# An antibody Fv at the surface of a bacterial acylphosphatase

The surface that this antibody Fv covers on its target, a bacterial acylphosphatase, joins an arginine-rich helix to neighboring strands and loops. A tryptophan lies just before the helix, a loop supplies acidic side chains, and the chain ends in a tyrosine. None of these binders has been made or assayed; structures and binding effects alike are computed.

Target sequence: MAVSPVPTLHFHVVGLVQGVWFRGWTRETARALGLVGWVRNMPDGSVAGQAQAPNDSEQGASEQGDTEQGRAALERFRQELQAGPPSARVDLVDAGYIDIPECFDGFTIRY

Starting Fv: VH: QVQLVQSGAEVKKPGASVKVSCKASGYTFTTYDMHWVRQAPGQGLEWMGYIDPLDGHTKYNEKFRGKATMTSDTSASTAYMELSSLRSDDTAVYYCARESSRVDGFAYWGQGTTVTVSS VL: DIVMTQSPSTLSASVGDRVTITCKASQDISKDLAWYQQKPGKAPKLLISDASTLASGVPSRFSGSGSGTEFTLTISSLQPDDFATYFCQQIYSETLTFGQGTKLEIK

A model of the two together, with the target as the first chain:
């Protein structure tokens, strides 16, 4: 059966966020929350990416309960982006949910 | 399974140009950047830059700006790197590489394309 | 650019030996370091990500450690298949750089 779209947090972080290990911090933060996706430095000086909560496939774990748990992890991640690593200054986190057909299987840095 | 298959070896004269191809299969081509890495004879690895096939955005190591031009053809799932104004010190093996989906680093590599520049 | 310096440049060892290769970064790169193995005529193969995470299919005799500016790759008991050149790579900055390589040769 075709993979159902997964709620994906698309995020864009503005501030003093490049050159301060923001991508590395984001990767570690996302991984600690069990999230998959990616983060990249943007040409305009911002940091952007996408995050997903993977479904737990054990015993049909694509159920709504897992979706709610995944949404909570994504919201926690969104909150963490407001802080960033100690050397960063986050001025704005512009984030929202989209549904995409792609499922990521780890959280990685894109360049 | 992900595969990157590069075009064959090239022998060129100084001043010529060469275009190396890297055909990707086993994944959605536009999902990942395609990187290029060179290795001169007896030397180490040197990152040259990348192209994002989704929008054509490129980033070059400044050392290769003006020497290398990276492009892609989404309909053919193929990335290209063109080297211009070849000199003998452009003699090297050129690799395409794709980042891992799970961890950081280049998990997938083409077999390499040897470019030899000699008079 | 962040300079990655490996040592030793060449290492001779025998099957069964414990081998350690080091990689120093010219600045703090946290744990944003990968290790690759390359055999003659072949493309590099990813061994280690994030300084210490083994890539898929890599034997457990390989291990990595370190953070900041100093990193090590250890092979706990060399096998014949391990004679190759090893490269570290920093993935911390936007300009990615590799170490110059360490050639591991049979004694």
């Amino acid at each position: 059966m075709a993979v159902s779209p997964v709620p994906t947090l698309h995020f864009h972080v503005v501030g003093l966020v490049q050159g301060v290990w923001f991508r590395g911090w984001t990767r570690e933060t996302a991984r600690a929350l069990g999230l998959v996706g990616w983060v990249r430095n943007m040409p305009d000086g911002s940091v952007a990416g996408q995050a997903q909560a993977p479904n737990d496939s054990e015993q049909g774990a694509s159920e709504q309960g897992d979706t709610e748990q995944g949404r909570a992890a994504l919201e926690r991640f969104r909150q963490e982006l407001q802080a960033g690593p100690p050397s960063a200054r986050v001025d704005l986190v512009d984030a929202g949910y989209i549904d995409i057909p792609e499922c990521f299987d780890g959280f990685t840095i894109r360049y | 399974q992900v595969q990157l298959v590069q075009s064959g070896a090239e022998v060129k004269k100084p001043g010529a140009s060469v275009k190396v191809s890297c055909k990707a299969s086993g994944y959605t081509f536009t999902t990942y950047d395609m990187h290029w890495v060179r290795q001169a004879p007896g030397q180490g690895l040197e990152w040259m830059g990348y192209i994002d096939p989704l929008d054509g955005h490129t980033k070059y190591n400044e050392k290769f700006r003006g020497k290398a031009t990276m492009t892609s053809d989404t309909s053919a799932s193929t990335a290209y790197m063109e080297l211009s104004s070849l000199r003998s010190d452009d003699t090297a093996v050129y690799y395409c590489a794709r980042e891992s989906s799970r961890v950081d680093g280049f998990a997938y590599w083409g077999q390499g394309t040897t470019v030899t520049v000699s008079s | 650019d962040i300079v990655m310096t490996q040592s030793p440049s060449t290492l001779s060892a025998s099957v069964g030996d414990r081998v350690t290769i080091t990689c120093k970064a010219s600045q703090d790169i946290s744990k944003d370091l990968a290790w690759y193995q390359q055999k003659p005529g072949k493309a590099p193969k990813l061994l280690i990500s994030d300084a210490s995470t083994l890539a898929s299919g890599v034997p457990s005799r390989f291990s990595g450690s370190g953070s900041g500016t100093e990193f090590t790759l250890t092979i706990s008991s060399l096998q014949p298949d391990d004679f190759a050149t090893y490269f570290c790579q920093q993935i911390y900055s936007e300009t990615l750089t590799f170490g110059q390589g360490t050639k591991l040769e049979i004694k």

HC and LC mark the binder's heavy and light chains, each numbered sequentially. Every trial compares one substitution with the incumbent, the best design so far.

## The acidic loop and the terminal tyrosine

Trial 1 makes HC S101A in CDR-H3, where the serine hydrogen-bonds to target Asp105. Assessed against the target, the variant shows a predicted loss in affinity, and the starting design remains the incumbent. No reliable bound structure emerges. Alanine lacks the hydroxyl, so the missing hydrogen bond is a likely cause.

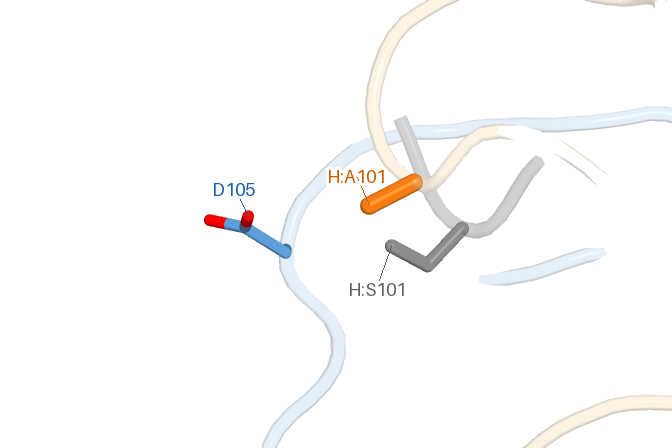
HC S101A beside target Asp105, with the old side chain in gray, the new one in orange and the target's residues in blue. Here and below, any dashes link polar atoms that lie close in one sampled model; some don't hold up in repeat predictions, and the text doesn't count them.

Trial 2, LC L96H, replaces a CDR-L3 leucine that rests against target Tyr111. Predicted affinity falls relative to the incumbent, and leucine stays. The histidine cannot be placed with confidence, but a rigid, polar ring may be a poor replacement for aliphatic packing against the tyrosine.

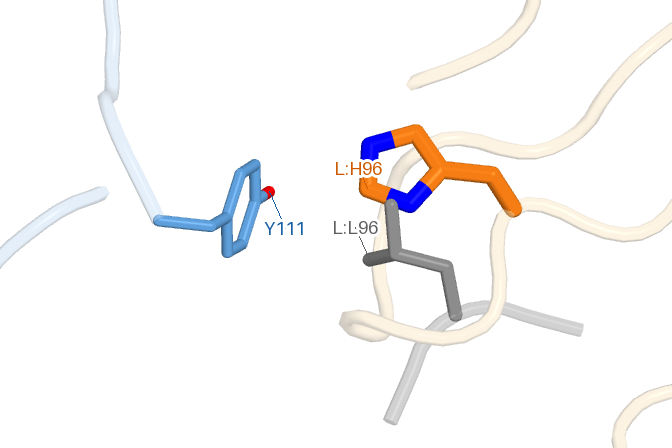
LC L96H beside target Tyr111.

Trial 3 returns to the serine bonded to target Asp105, with HC S101Q. Incorporating it is expected to reduce affinity, so it is dropped. Its contacts are uncertain. Since glutamine can hydrogen-bond yet loses as alanine does, the site probably favors a group that is both polar and short.

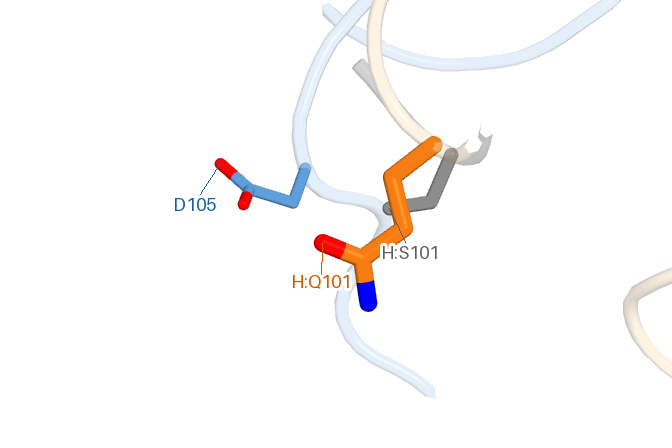
HC S101Q beside target Asp105.

## Around the target's strands

Trial 4, HC S100D, alters a CDR-H3 serine that only grazes target Thr108. This binder is a weaker predicted hit than the incumbent and is set aside. No dependable model shows where the aspartate lies, and the serine's faint contact does not explain the loss.

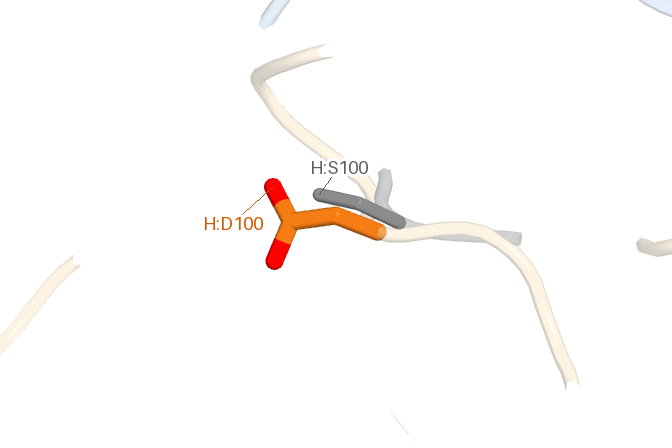
HC S100D, with no target residue near enough to draw.

Trial 5 puts the opposite charge at the same marginal contact with target Thr108, as HC S100R. The variant registers a computed loss in affinity, and serine remains. Its binding geometry is also unsettled. With both charges disfavored, the loop may need a small, neutral residue here to hold its shape.

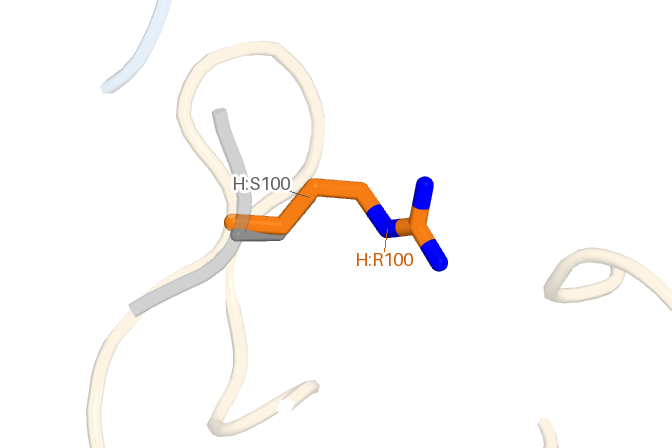
HC S100R laid onto the earlier design's pose, with no target residue near enough to draw.

Trial 6, LC E94A, trims a CDR-L3 glutamate that lies against target Asn41 and hydrogen-bonds to it. Modelled affinity drops below that of the incumbent, which stands. No trustworthy complex results, but a methyl group cannot accept a hydrogen bond, which suggests that the carboxylate matters.

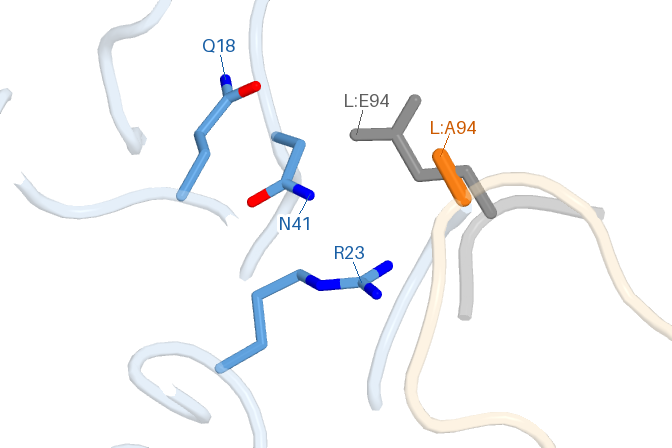
LC E94A with target Gln18, Arg23 and Asn41.

Trial 7 makes HC H35L in CDR-H1, where histidine just brushes target Tyr111. The substitution is predicted to reduce affinity and is not kept. Leucine's contacts cannot be assigned, and so slight an original contact explains little. The histidine might instead support the surrounding antibody loops.

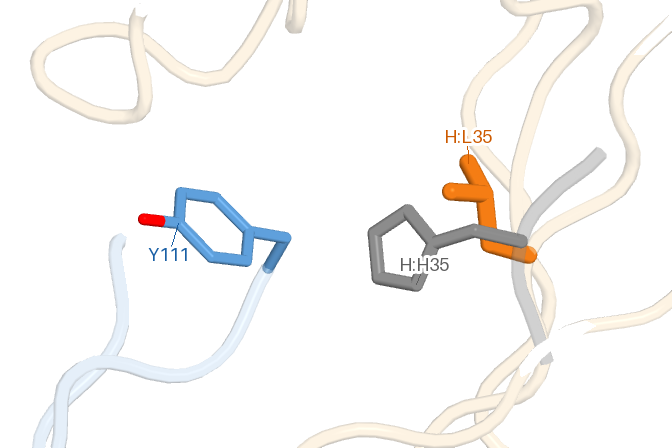
HC H35L beside target Tyr111.

## The helix face and the interface rim

Trial 8, HC V103D, changes a CDR-H3 valine in glancing contact with target Arg31 and Thr108. The result is a weaker computed hit than the incumbent, so valine stays. The prediction settles on no clear pose. A nearby arginine does not guarantee a salt bridge, and the aspartate may shed water without finding a well-placed partner.

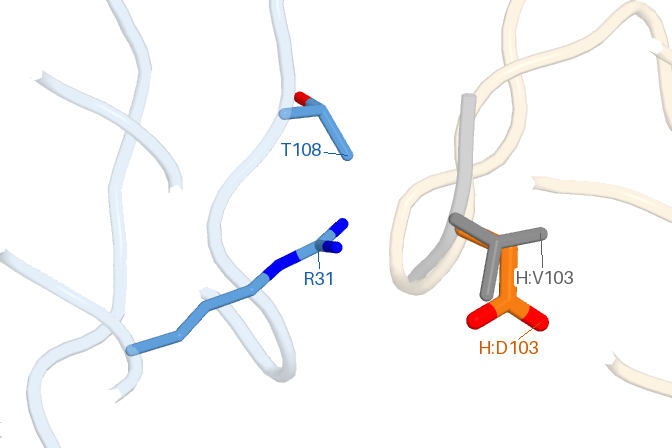
HC V103D with target Arg31 and Thr108.

Trial 9 is HC D104W. This CDR-H3 aspartate forms a salt bridge with target Arg27 and a hydrogen bond to the backbone of target Ile109. Against the target, the variant shows a predicted loss in affinity and is discarded. Its placement is doubtful, but an indole cannot supply the charge pairing and is probably too bulky.

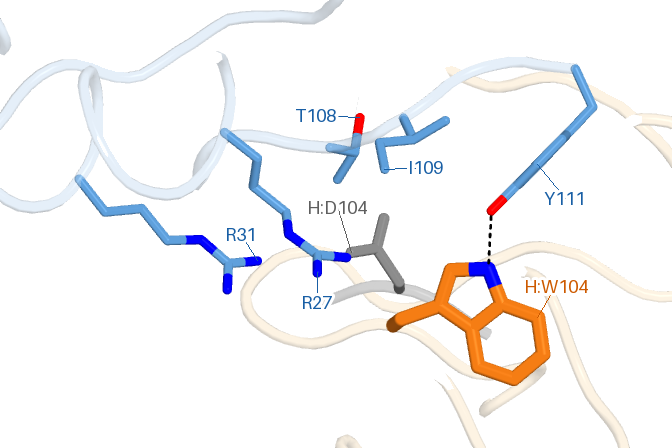
HC D104W with target Arg27, Arg31, Thr108, Ile109 and Tyr111.

Trial 10, HC T31D, replaces a CDR-H1 threonine that leans on target Glu102 while its backbone hydrogen-bonds to target Arg110. Expected affinity falls relative to the incumbent, and threonine is retained. Without a reliable structure, repulsion between the new carboxylate and Glu102 is only a plausible explanation.

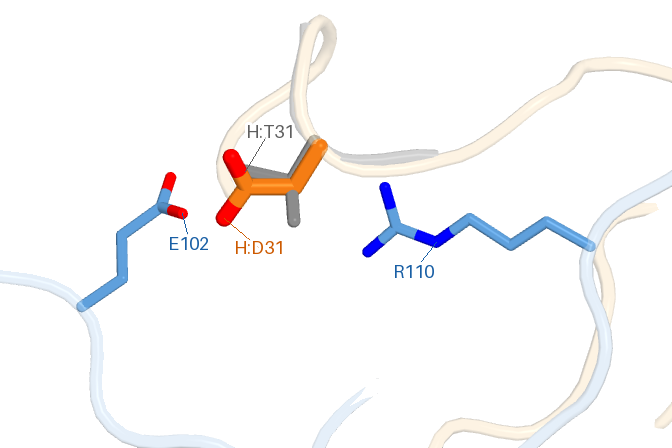
HC T31D laid onto the earlier design's pose, with target Glu102 and Arg110.

Trial 11, HC K59W, changes a CDR-H2 lysine that has no persistent contact with the target. Incorporating tryptophan is predicted to lower affinity, so lysine stays. No well-defined complex is obtained, and the contacts offer no reason for the loss.

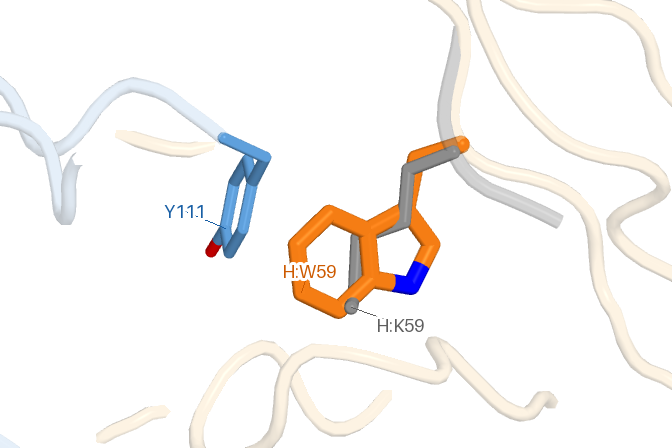
HC K59W near target Tyr111.

Trial 12 makes LC D32I in CDR-L1, where aspartate hydrogen-bonds to target Trp21 and pairs with the charge of target Arg27. The binder is modelled as a weaker hit, leaving the starting design as the incumbent. The new arrangement is uncertain, but a hydrocarbon side chain can make neither polar interaction, which probably accounts for the result.

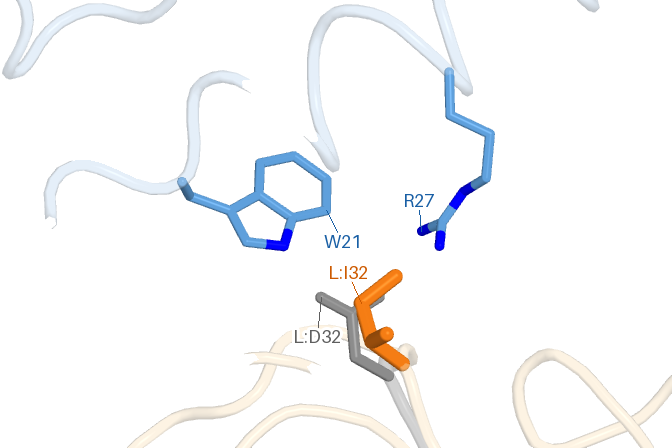
LC D32I laid onto the earlier design's pose, with target Trp21 and Arg27.

## Along the target's C-terminal segment

Trial 13, LC I91L, exchanges a CDR-L3 isoleucine packed against target Tyr111 for its isomer. The variant shows a predicted gain in affinity and becomes the incumbent. LC Leu91 keeps the packing, and its backbone now hydrogen-bonds to Tyr111. Moving the side-chain branch away from the main chain may let the loop settle closer to the tyrosine without sacrificing hydrophobic contact.

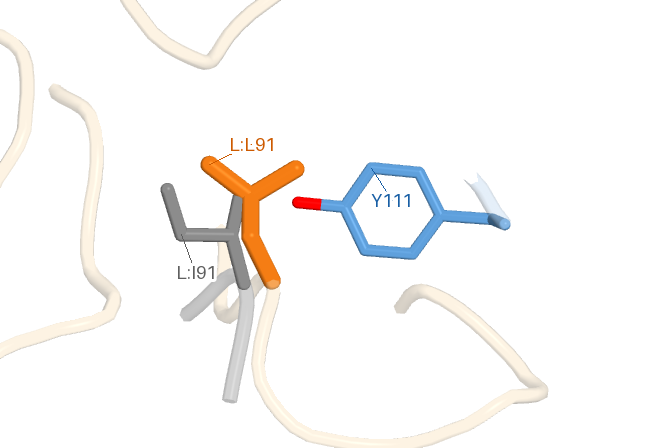
LC I91L beside target Tyr111.

Trial 14 adds HC T31Q to this design, replacing the threonine that touches target Glu102 and bonds through its backbone to target Arg110. Computed affinity falls relative to the incumbent, and the substitution is dropped. Glutamine preserves those contacts and adds a hydrogen bond to Glu102, while HC Arg102 gains one to the backbone of target Asp105. These contacts do not explain the loss. Taken with the aspartate variant, it suggests that threonine's compact, branched shape suits the site.

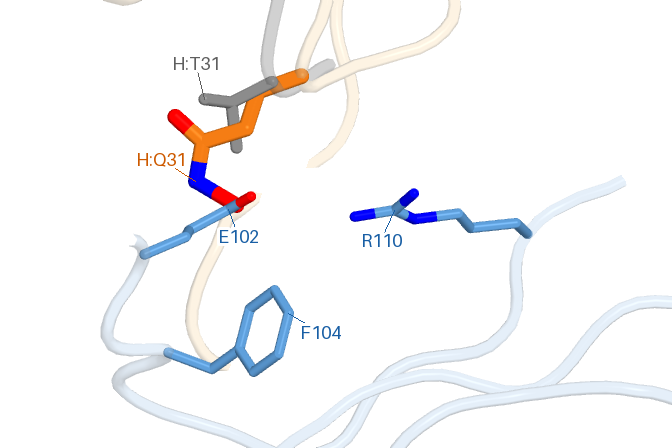
HC T31Q with target Glu102, Phe104 and Arg110.

Trial 15 is HC D104Y. In the incumbent, the aspartate pairs with target Arg27, lies against target Thr108 and hydrogen-bonds to the backbone of target Ile109. Incorporating tyrosine is expected to reduce affinity sharply, and aspartate stays. No credible pose is found. Both aromatic replacements remove charge and add bulk, so the site appears to need a small anion, although the two effects cannot be separated.

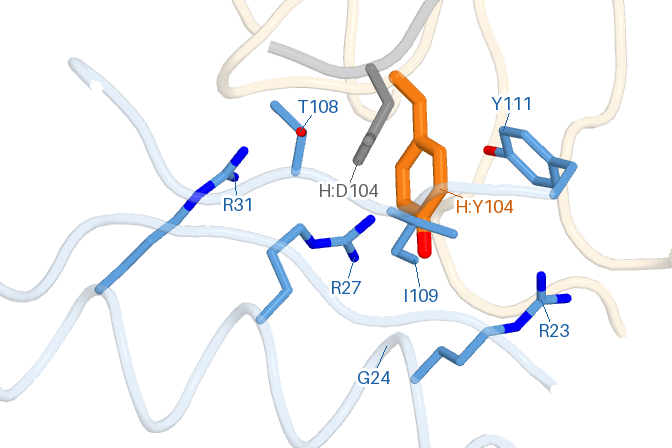
HC D104Y laid onto the earlier design's pose, with target residues including Arg27, Thr108 and Ile109.

Trial 16, HC R102Y, replaces a CDR-H3 arginine that lies along target Asp105 and forms a salt bridge with it. This binder is a far weaker predicted hit than the incumbent and is rejected. The tyrosine's contacts remain unresolved. A stiff, neutral ring probably cannot stand in for a flexible cation facing the acidic loop.

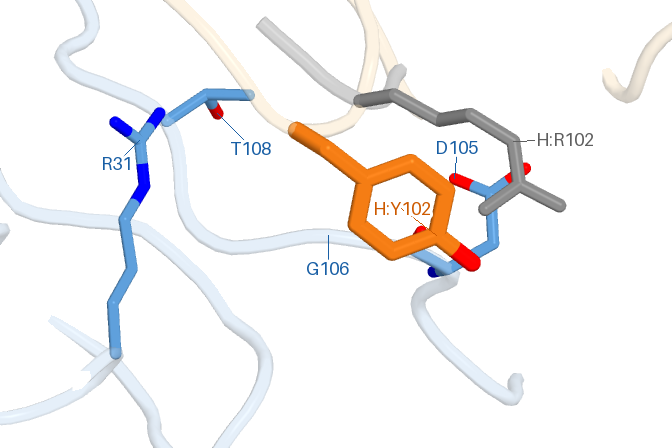
HC R102Y with target Arg31, Asp105, Gly106 and Thr108.

## The start of the helix and its tryptophan

Trial 17, LC E94D, shortens the glutamate that, in the incumbent, forms a salt bridge with target Arg23 and a hydrogen bond with target Asn41. Predicted affinity rises, and the substitution is carried forward alongside LC I91L. Aspartate keeps both interactions, and LC Lys31 now sits near the like charge of target Arg27, so the contacts show no obvious advantage. Given the loss with alanine, the carboxylate seems important, and a shorter tether may make it less costly to hold in place.

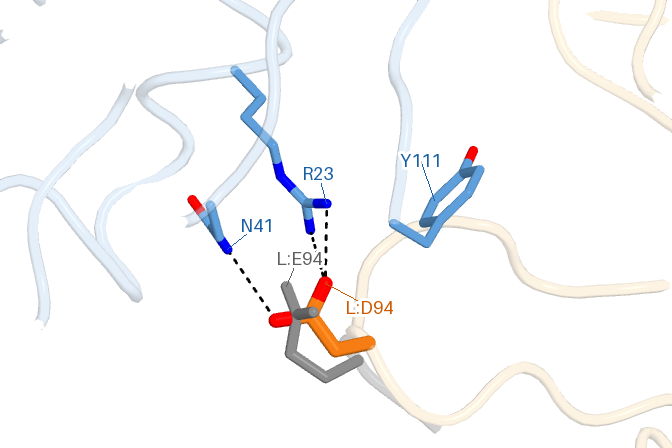
LC E94D with target Arg23, Asn41 and Tyr111.

Trial 18 makes LC S30Y in CDR-L1, where the incumbent's serine both touches and hydrogen-bonds to target Trp21. Incorporating it is predicted to boost affinity, and the variant becomes the incumbent. LC Tyr30 gives up the hydrogen bond but still lies against the tryptophan. A broad aromatic surface against the indole plausibly outweighs the small polar contact it replaces.

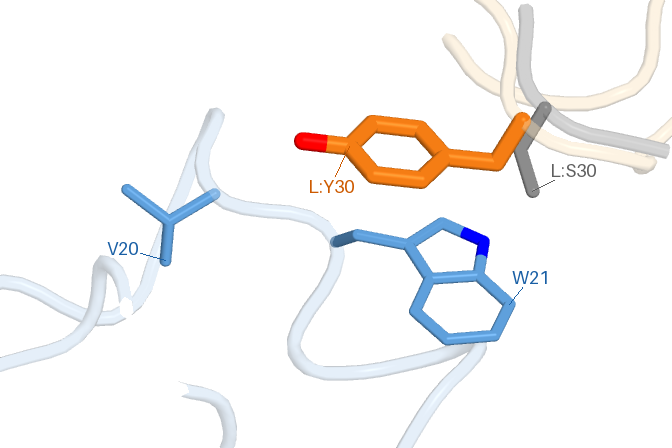
LC S30Y with target Val20 and Trp21.

## The interface as a whole

The best design combines LC I91L, LC E94D and LC S30Y with an unchanged heavy chain. It is predicted to bind far better than the starting Fv, and its interface is modelled with confidence.

Final Fv: VH: QVQLVQSGAEVKKPGASVKVSCKASGYTFTTYDMHWVRQAPGQGLEWMGYIDPLDGHTKYNEKFRGKATMTSDTSASTAYMELSSLRSDDTAVYYCARESSRVDGFAYWGQGTTVTVSS VL: DIVMTQSPSTLSASVGDRVTITCKASQDIYKDLAWYQQKPGKAPKLLISDASTLASGVPSRFSGSGSGTEFTLTISSLQPDDFATYFCQQLYSDTLTFGQGTKLEIK

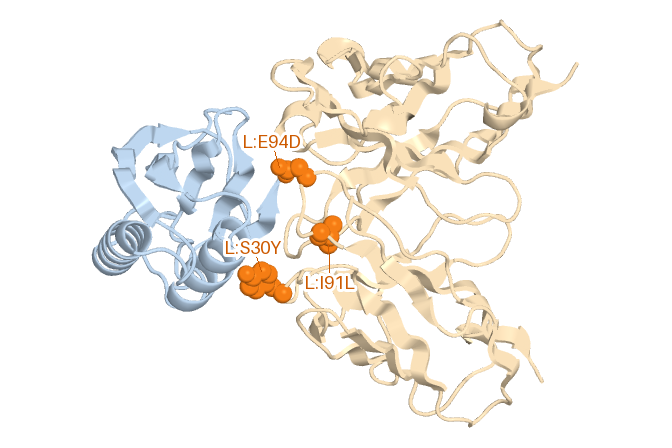
The whole final complex, with the target in pale blue, the binder in pale orange and the side chains that differ from the start as orange spheres.

The predictions favor a binder that meets this target's arginines with well-placed carboxylates: HC Asp104 and LC Asp32 for target Arg27, and LC Asp94 for target Arg23 and nearby Asn41. HC Asp33 and HC Asp52 pair with target Arg40, and LC Asp50 with target Arg27 and Arg31, though no trial varies them. At target Asp105 the preference reverses, toward the cation of HC Arg102 and the short hydroxyl side chain of HC Ser101.

Around the target's aromatic residues, the models favor close packing. Target Tyr111 is met by LC Leu91, LC Leu96 and HC Tyr50, and target Trp21 by LC Tyr30 and LC Tyr92.

The predictions disfavor stripping polar groups from established partners, replacing the charged CDR-H3 residues with aromatics, and adding charge at HC Ser100, HC Val103 or HC Thr31. Even residues with little initial contact, such as HC His35 and HC Lys59, are not free to change, and an extra hydrogen bond need not help. What they favor is keeping the charge pairs while refining side-chain length, branching and aromatic surface at existing light-chain contacts.